Substitutions in an antibody Fv modelled against a molybdopterin synthase sulfur carrier subunit

The starting design is a 223-residue antibody Fv, made of heavy (HC) and light (LC) variable domains, modelled on the molybdopterin synthase sulfur carrier subunit from a Calditrichota bacterium.

Starting design: VH: EVQLVESGGGLVQPKGSLKLSCAASGFTFSDYPMNWVRQAPGKGLEWVARIRAKRRNYVTYYADSVKDRFTISRDDSQSMLYLQMNNLKTEDTAMYYCVRGLPAYWGQGTSVTVSS VL: DIQMTQSPASLSASVGETVTITCRASGNIGKQLAWFQQKQGKSPQLLVYNADKLFDGVPSRFSGSGSGTQYSLKINSLQPEDFGSYYCQHVDEKLWTFGGGTKLEIK

Target: MKVKVLFFALGRELVGAEELEMTLPEGAKAAMLIERINEQYPRFRELPSYMIAVNMVFADSGTVLTSGDEVAIIPPVSGG

Predicted complex (target, then binder):
Amino acid sequence: MKVKVLFFALGRELVGAEELEMTLPEGAKAAMLIERINEQYPRFRELPSYMIAVNMVFADSGTVLTSGDEVAIIPPVSGG
Amino acid sequence: EVQLVESGGGLVQPKGSLKLSCAASGFTFSDYPMNWVRQAPGKGLEWVARIRAKRRNYVTYYADSVKDRFTISRDDSQSMLYLQMNNLKTEDTAMYYCVRGLPAYWGQGTSVTVSS
Amino acid sequence: DIQMTQSPASLSASVGETVTITCRASGNIGKQLAWFQQKQGKSPQLLVYNADKLFDGVPSRFSGSGSGTQYSLKINSLQPEDFGSYYCQHVDEKLWTFGGGTKLEIK
Repeated sequence: MKVKVLFFALGRELVGAEELEMTLPEGAKAAMLIERINEQYPRFRELPSYMIAVNMVFADSGTVLTSGDEVAIIPPVSGG
Repeated sequence: EVQLVESGGGLVQPKGSLKLSCAASGFTFSDYPMNWVRQAPGKGLEWVARIRAKRRNYVTYYADSVKDRFTISRDDSQSMLYLQMNNLKTEDTAMYYCVRGLPAYWGQGTSVTVSS
Repeated sequence: DIQMTQSPASLSASVGETVTITCRASGNIGKQLAWFQQKQGKSPQLLVYNADKLFDGVPSRFSGSGSGTQYSLKINSLQPEDFGSYYCQHVDEKLWTFGGGTKLEIK
């Protein structure tokens, strides 16, 4: 399945992109998406905290993704 | 840091019009959905309107209480959010807050009083 | 449309006590819920998002819990600066719905 990942603020700088398309196994959770990002963009681990939103609604690492989802990685504060 | 500064509030007569503005800074404005939330004196919070980000074609949503009277809009080039309020009623008297979507950040509000 | 029923409407407690505020949704909202604090004369500030995630910079004495239709905000070891009003919010893709609020007064 294909999903779109959106990066904001520092996350965008650490990855070097505003968005990415990722291919994941059917039934994959957001945790797998984060693992894939950490593998491909090691600096992403420098992001101290972030919220996950799926289609701009609150989500977390346990959220099951479906094809066409937009997964936003949003730092909650710039100074935290 | 995220900053939202509302303006344009004031005293207006029933059936009058008023346009509120919100100046945003400290984040890429075009990336985020924006909202207006109001609070009547001594009352709770009431969501008024939402406008989605550019990537969602600026789709708008309104509370039933303001539908067809209020129009939310944005100017991403100026990082401005607007609320055009028409046919104002005394029940529209409130502090109006500009609120960024995810995560929620609030401005300090601008006061609107609808009175004869 | 989801309706949010918040209780109690007001609450008095002493410094050092633990208080719990509850919010019930009219249908399953899947932890799409936030908690806000509004101090007298100030705008609301985010405390908790996604039902149980503490927002950056919020003291750890605040915690959120719940699932389905029942959600709670707990404040341990109440401090004088915790005085004010608290609101739950359902966050939906289209619209937002707030609970009626809880006024917390410190004895």

All structures, and all verdicts on whether a substitution strengthens, weakens or preserves binding, are computed rather than measured. Numbering is sequential along each chain and follows no antibody scheme. Binder residues carry HC or LC, and unprefixed residues belong to the target.

At the start, HC D31 and HC Y32 in CDR-H1 rest on target F8, and HC D31 forms a salt bridge with R12. In CDR-H2, HC R55 pairs with E19 and HC R56 with E70. In CDR-H3, HC L102 lies against M56 and F58, and HC P103 against M51. The light chain gathers around V57, F58 and A59, and also reaches S49, M51 and P76. Each candidate is built from and compared with the incumbent, the best design so far.

The first candidate carries HC R55S, replacing an arginine that lies against L6 and forms a salt bridge with E19. Predicted binding gets worse, and the starting design stays. The variant cannot be placed reliably on the target. Serine is probably too short to cover L6, and it has no charge to offer E19.

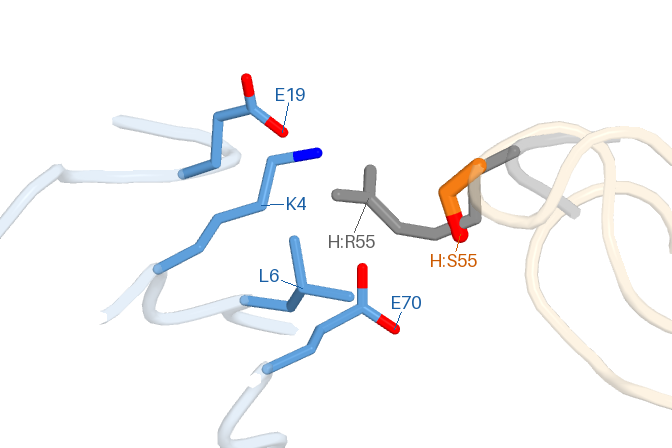
HC R55S is shown near target K4, L6, E19 and E70, with the old side chain gray, the new one orange and target residues blue. The close-ups each come from a single predicted structure, whose polar contacts are dashed; the description keeps to bonds found in a majority of the models.

HC A104E alters a CDR-H3 alanine that has no steady contact with the target. Modelled binding is stronger than that of the incumbent, and the substitution is carried forward. The glutamate only grazes F58, but its surroundings adjust. LC L46 meets F58, LC N50 trades its hydrogen bond to the A59 backbone for one to D60, HC P103 leaves M51, and LC D52 approaches the like-charged D60. The benefit may therefore be indirect.

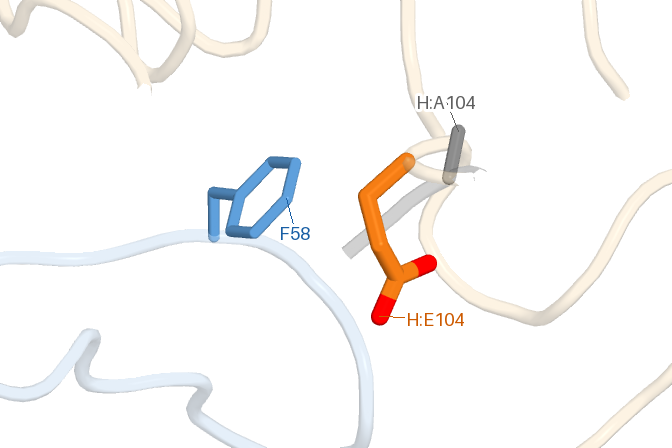
HC A104E is shown beside target F58.

HC P33M+R100M changes a CDR-H1 proline resting on M56 and a CDR-H3 arginine that brushes I74. For this binder, the pair is predicted to hinder binding and is not kept. HC M33 still meets M56, while HC M100 just reaches V77. HC R52 gains contacts with M56 and E70, but HC R55 loses a salt bridge to E70 and LC L46 leaves F58. Neither substitution can be blamed individually.

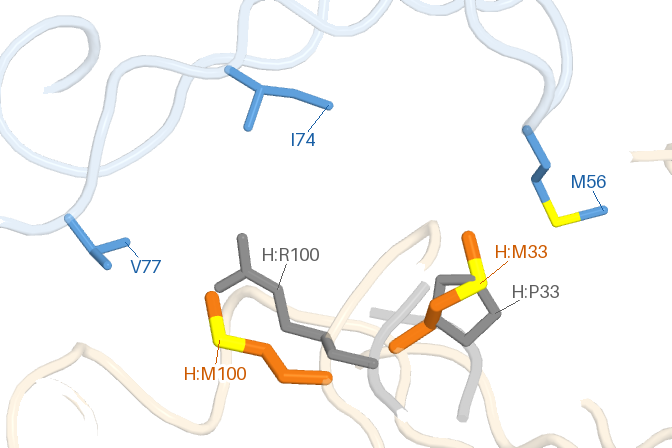
HC P33M+R100M is shown with target M56, I74 and V77.

LC V91Y enlarges a CDR-L3 valine that, in the incumbent, is in marginal contact with V57. Computed binding stays about where it was, so valine remains. The tyrosine lies against both V57 and F58. Its added packing may be offset by the cost of fitting a larger ring.

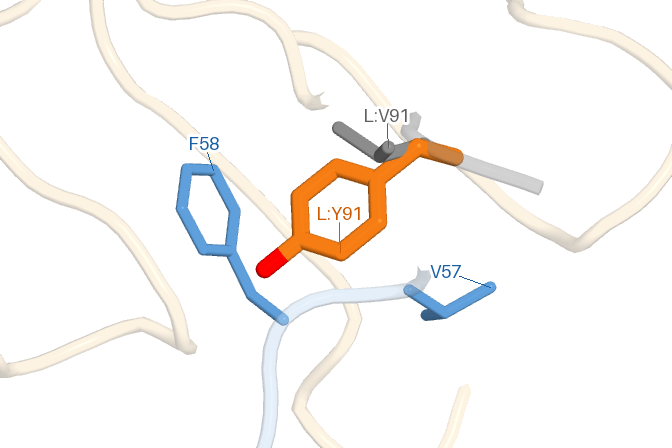
LC V91Y is shown with target V57 and F58.

HC R100Y replaces the arginine at the edge of I74, this time alone. The variant is predicted to bind more weakly than the incumbent and is set aside. It has no dependable pose. Both candidates lacking this arginine fall behind, which suggests a role in loop shape or charge balance that its slight target contact does not reveal.

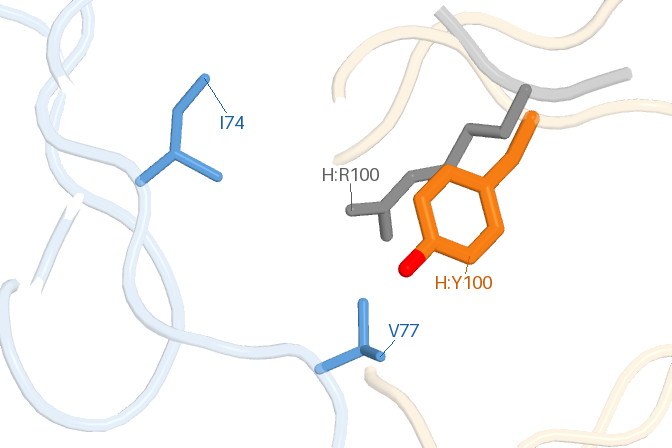
HC R100Y is shown with target I74 and V77.

HC Y32V + LC Q32W alters the first CDR of each chain, where the tyrosine rests on F8 and the glutamine on V57. The combination greatly hinders modelled binding and is discarded. No reliable arrangement of the complex emerges. Valine may leave F8 uncovered, and tryptophan may crowd the V57 loop, but the two effects are not separated.

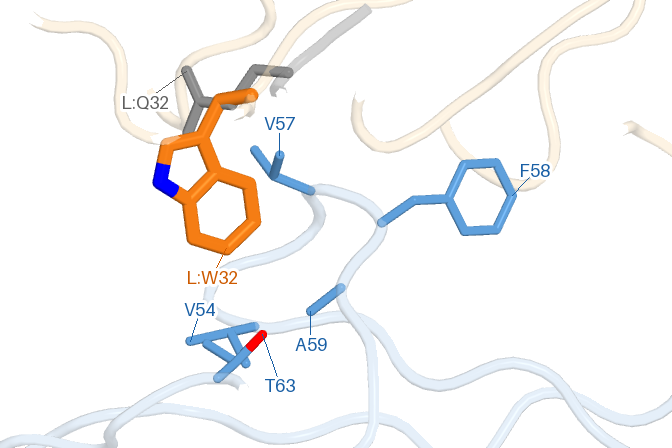
LC Q32W is shown with target V54, V57, F58, A59 and T63.

HC L102E replaces the CDR-H3 leucine that sits against M56, V57 and F58. Predicted binding gets far worse, and leucine is retained. The variant's placement is uncertain. A likely cause is that a carboxylate must shed water to enter this nonpolar patch and finds no positive partner among those side chains.

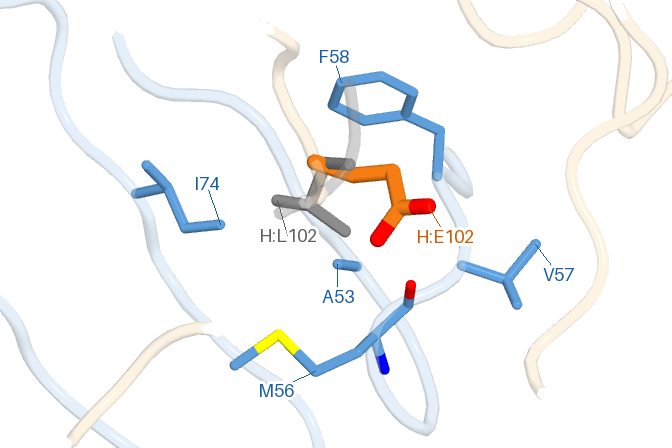
HC L102E, laid onto the earlier design's pose, is shown with target A53, M56, V57, F58 and I74.

LC K53N changes a CDR-L2 lysine lying against D60. Computed binding is stronger than the incumbent's, so the substitution joins HC A104E. The asparagine only skims D60, while HC E104 settles onto F58, LC V91 closes on V57 and LC L46 leaves F58. Charge alone would favor lysine beside an aspartate, so the shorter side chain may instead help by letting nearby residues seat better.

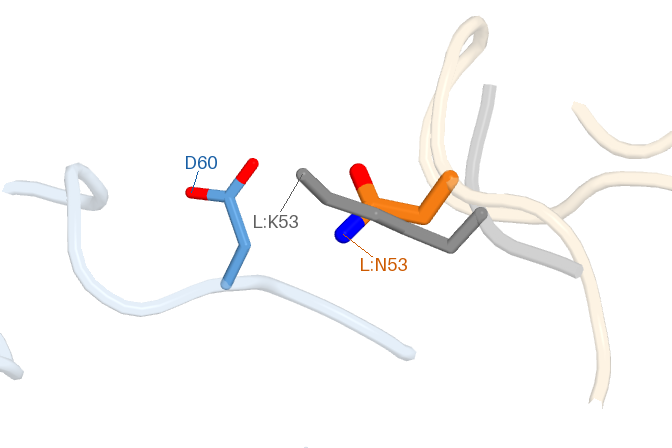
LC K53N is shown beside target D60.

HC P103L + LC Y49L replaces a CDR-H3 proline that grazes F58 and a framework tyrosine that covers M51 and F58. Together they are predicted to hinder binding severely, and neither is kept. The model yields no trustworthy pose. Lost aromatic packing, a more flexible CDR-H3, or both could be responsible.

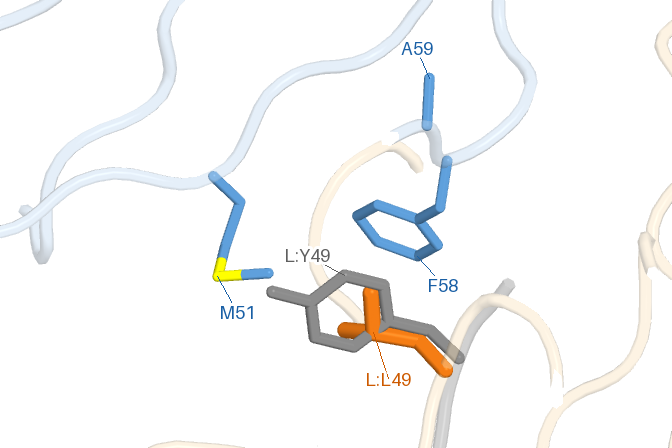
LC Y49L is shown with target M51, F58 and A59.

LC E93N removes the charge from a CDR-L3 residue in faint contact with N55 and V57. Modelled binding stays essentially where it was, and the incumbent stands. The asparagine sits more closely against N55, but this peripheral position seems to accept either polar side chain.

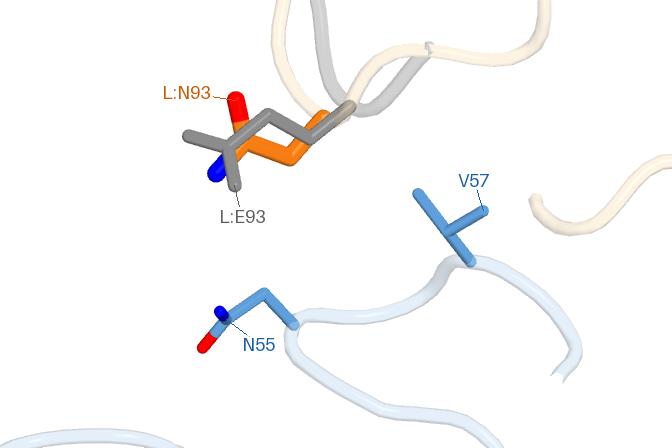
LC E93N is shown with target N55 and V57.

HC R56S replaces the CDR-H2 arginine that forms a salt bridge with E70. Binding is expected to be weaker than that of the incumbent, so arginine stays. The serine makes no lasting target contact, and loss of the charge pair is the simplest explanation.

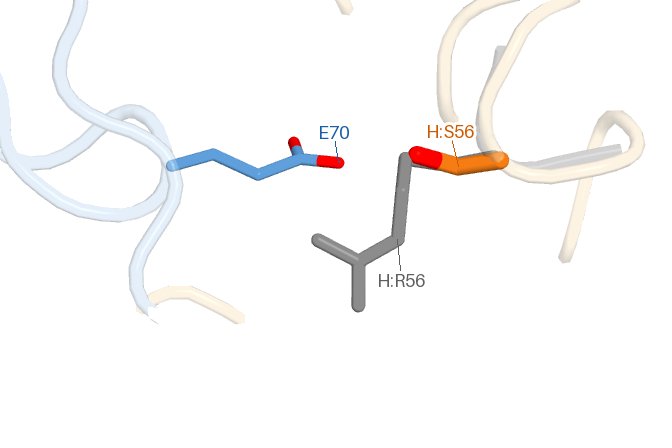
HC R56S is shown beside target E70.

LC N50S shortens a CDR-L2 asparagine that rests on A59 and hydrogen-bonds to D60. The substitution is predicted to be binding-neutral and is not adopted. Serine stays against A59 and bonds to the backbone of F58 and A59, while LC N53 takes up a hydrogen bond to D60. One polar network apparently stands in for another.

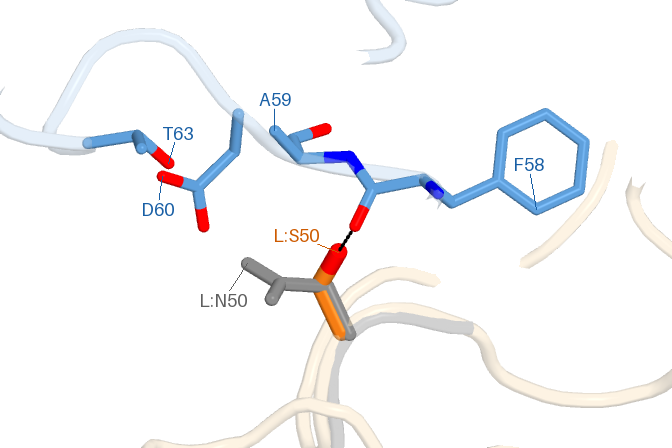
LC N50S is shown with target F58, A59, D60 and T63.

HC R50K+R52K exchanges two CDR-H2 arginines, of which the first brushes M56 and the second has no steady target contact. Predicted binding gets better, and both lysines enter the incumbent. Neither engages the target consistently, so the contacts do not explain the gain. The pair preserves positive charge with less bulk, but the share of each substitution is unknown.

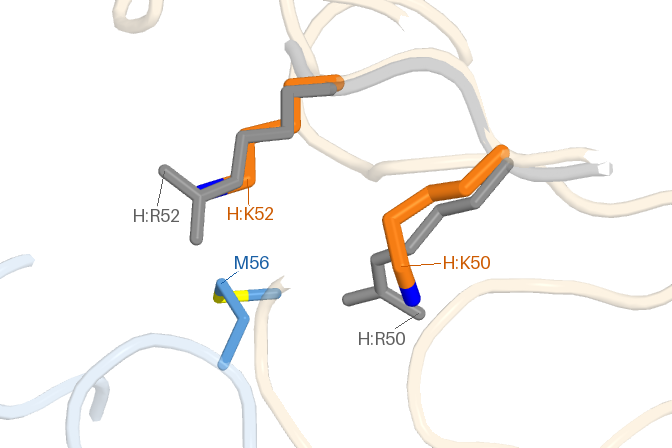
HC R50K+R52K is shown near target M56.

HC R56S+E104D changes the arginine paired with E70 and the glutamate resting on F58. Computed binding is on par with that of the incumbent, which is retained. HC S56 again lacks a stable contact, and HC D104 stays on F58. LC L46 regains F58, while HC L102 leaves V57. Since HC R56S alone is unfavorable, the aspartate may compensate, although the lysines now in CDR-H2 could also soften the loss.

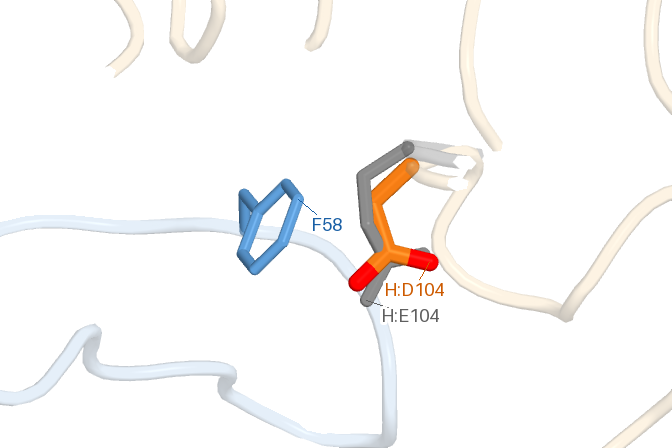
HC E104D is shown beside target F58.

HC Y105F removes the hydroxyl from a CDR-H3 tyrosine lying on V77. Modelled binding remains about the same, and tyrosine stays. Phenylalanine preserves the V77 contact, and LC E93 moves against N55. The ring appears sufficient for this packing.

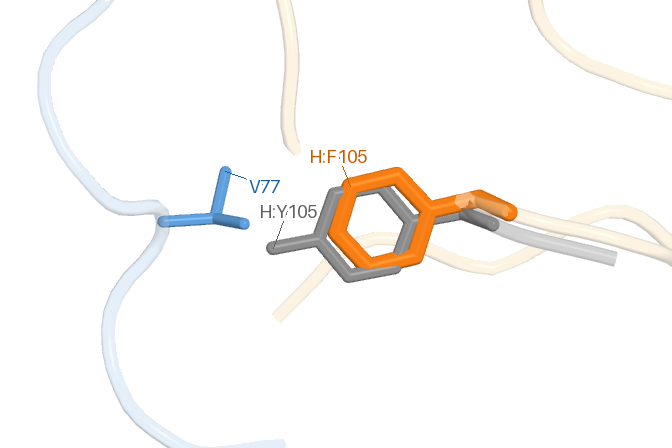
HC Y105F is shown beside target V77.

HC R56T + LC N50I replaces the arginine paired with E70 and the asparagine that meets A59 and bonds to D60. For this binder, the pair greatly hinders predicted binding and is dropped. The pose shifts, with HC T56 scarcely reaching E70 and LC I50 lying against F58, A59 and D60. Giving up polar partners for both target carboxylates is a plausible cause, though neither substitution is isolated.

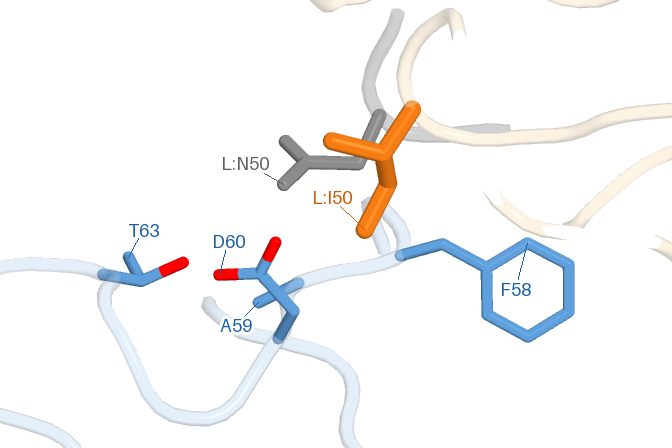
LC N50I is shown with target F58, A59, D60 and T63.

HC E104R reverses the charge of the glutamate on F58. The variant's modelled binding is weaker than the incumbent's, so glutamate is kept. The arginine merely brushes G80, while HC L102 gains A53 and HC P103 gains F58. Together with the alanine and aspartate results, this suggests a preference for an acidic side chain, although no salt bridge to the target accounts for it.

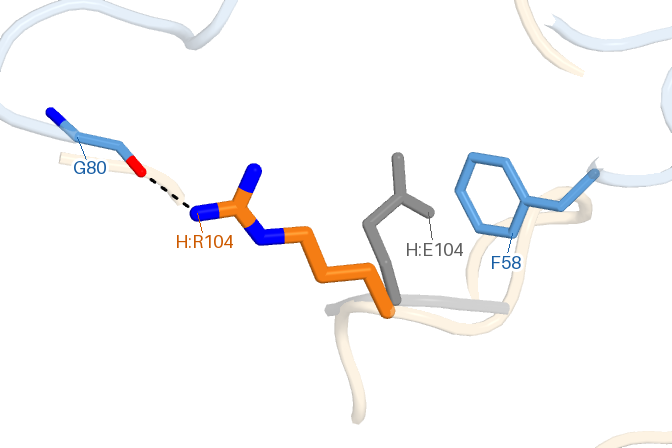
HC E104R is shown with target F58 and G80.

LC N53Y+V91Y puts tyrosines in place of the asparagine skimming D60 and the valine resting on V57. Predicted binding gets far worse, and the incumbent stands. LC Y53 lies against D60 and hydrogen-bonds to it, and LC Y91 covers V57 and F58. Other contacts also form, but HC E104 leaves F58 and LC N50 loses its bond to D60. Because LC V91Y alone is neutral in an earlier incumbent, suspicion falls on LC N53Y or on the combined bulk of the rings.

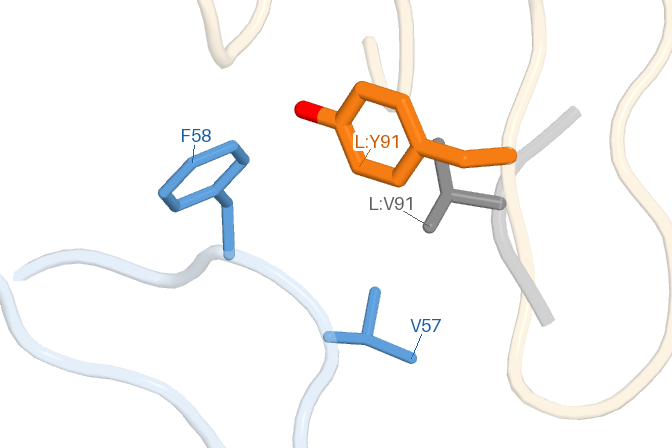
LC V91Y is shown against target V57 and F58.

The best design overall carries HC R50K+R52K+A104E and LC K53N. Its predicted binding is far better than that of the starting design, and its interface is modelled with confidence.

Final design: VH: EVQLVESGGGLVQPKGSLKLSCAASGFTFSDYPMNWVRQAPGKGLEWVAKIKAKRRNYVTYYADSVKDRFTISRDDSQSMLYLQMNNLKTEDTAMYYCVRGLPEYWGQGTSVTVSS VL: DIQMTQSPASLSASVGETVTITCRASGNIGKQLAWFQQKQGKSPQLLVYNADNLFDGVPSRFSGSGSGTQYSLKINSLQPEDFGSYYCQHVDEKLWTFGGGTKLEIK

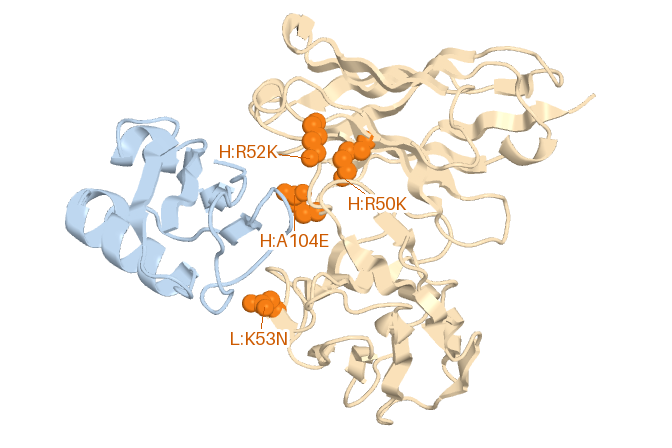
The whole final complex is shown with the target pale blue, the binder pale orange and the side chains that differ from the start as orange spheres.

The predictions favor a binder that covers the target's M56, V57 and F58 loop with nonpolar side chains. HC L102 is central and also reaches I74. Aromatic rings flank it, with LC Y49 on M51 and F58, HC Y32 on F8 and M56, and tyrosine or phenylalanine at HC 105 on V77. The evidence for keeping LC Y49 and HC Y32 comes only from paired substitutions.

Around this patch, the predictions favor long, positive side chains at HC 55 and HC 56 to meet E19 and E70, and a small hydrogen-bonding residue, asparagine or serine, at LC 50. They also prefer an acid at HC 104, asparagine at LC 53, arginine at HC 100 and lysines together at HC 50 and HC 52, though direct contacts explain these preferences poorly. They disfavor a negative charge at HC 102, a positive one at HC 104, shortening the salt-bridging arginines without compensation, and tyrosines at both LC 53 and LC 91. Extra contact from a larger side chain does not by itself improve predicted binding to this target.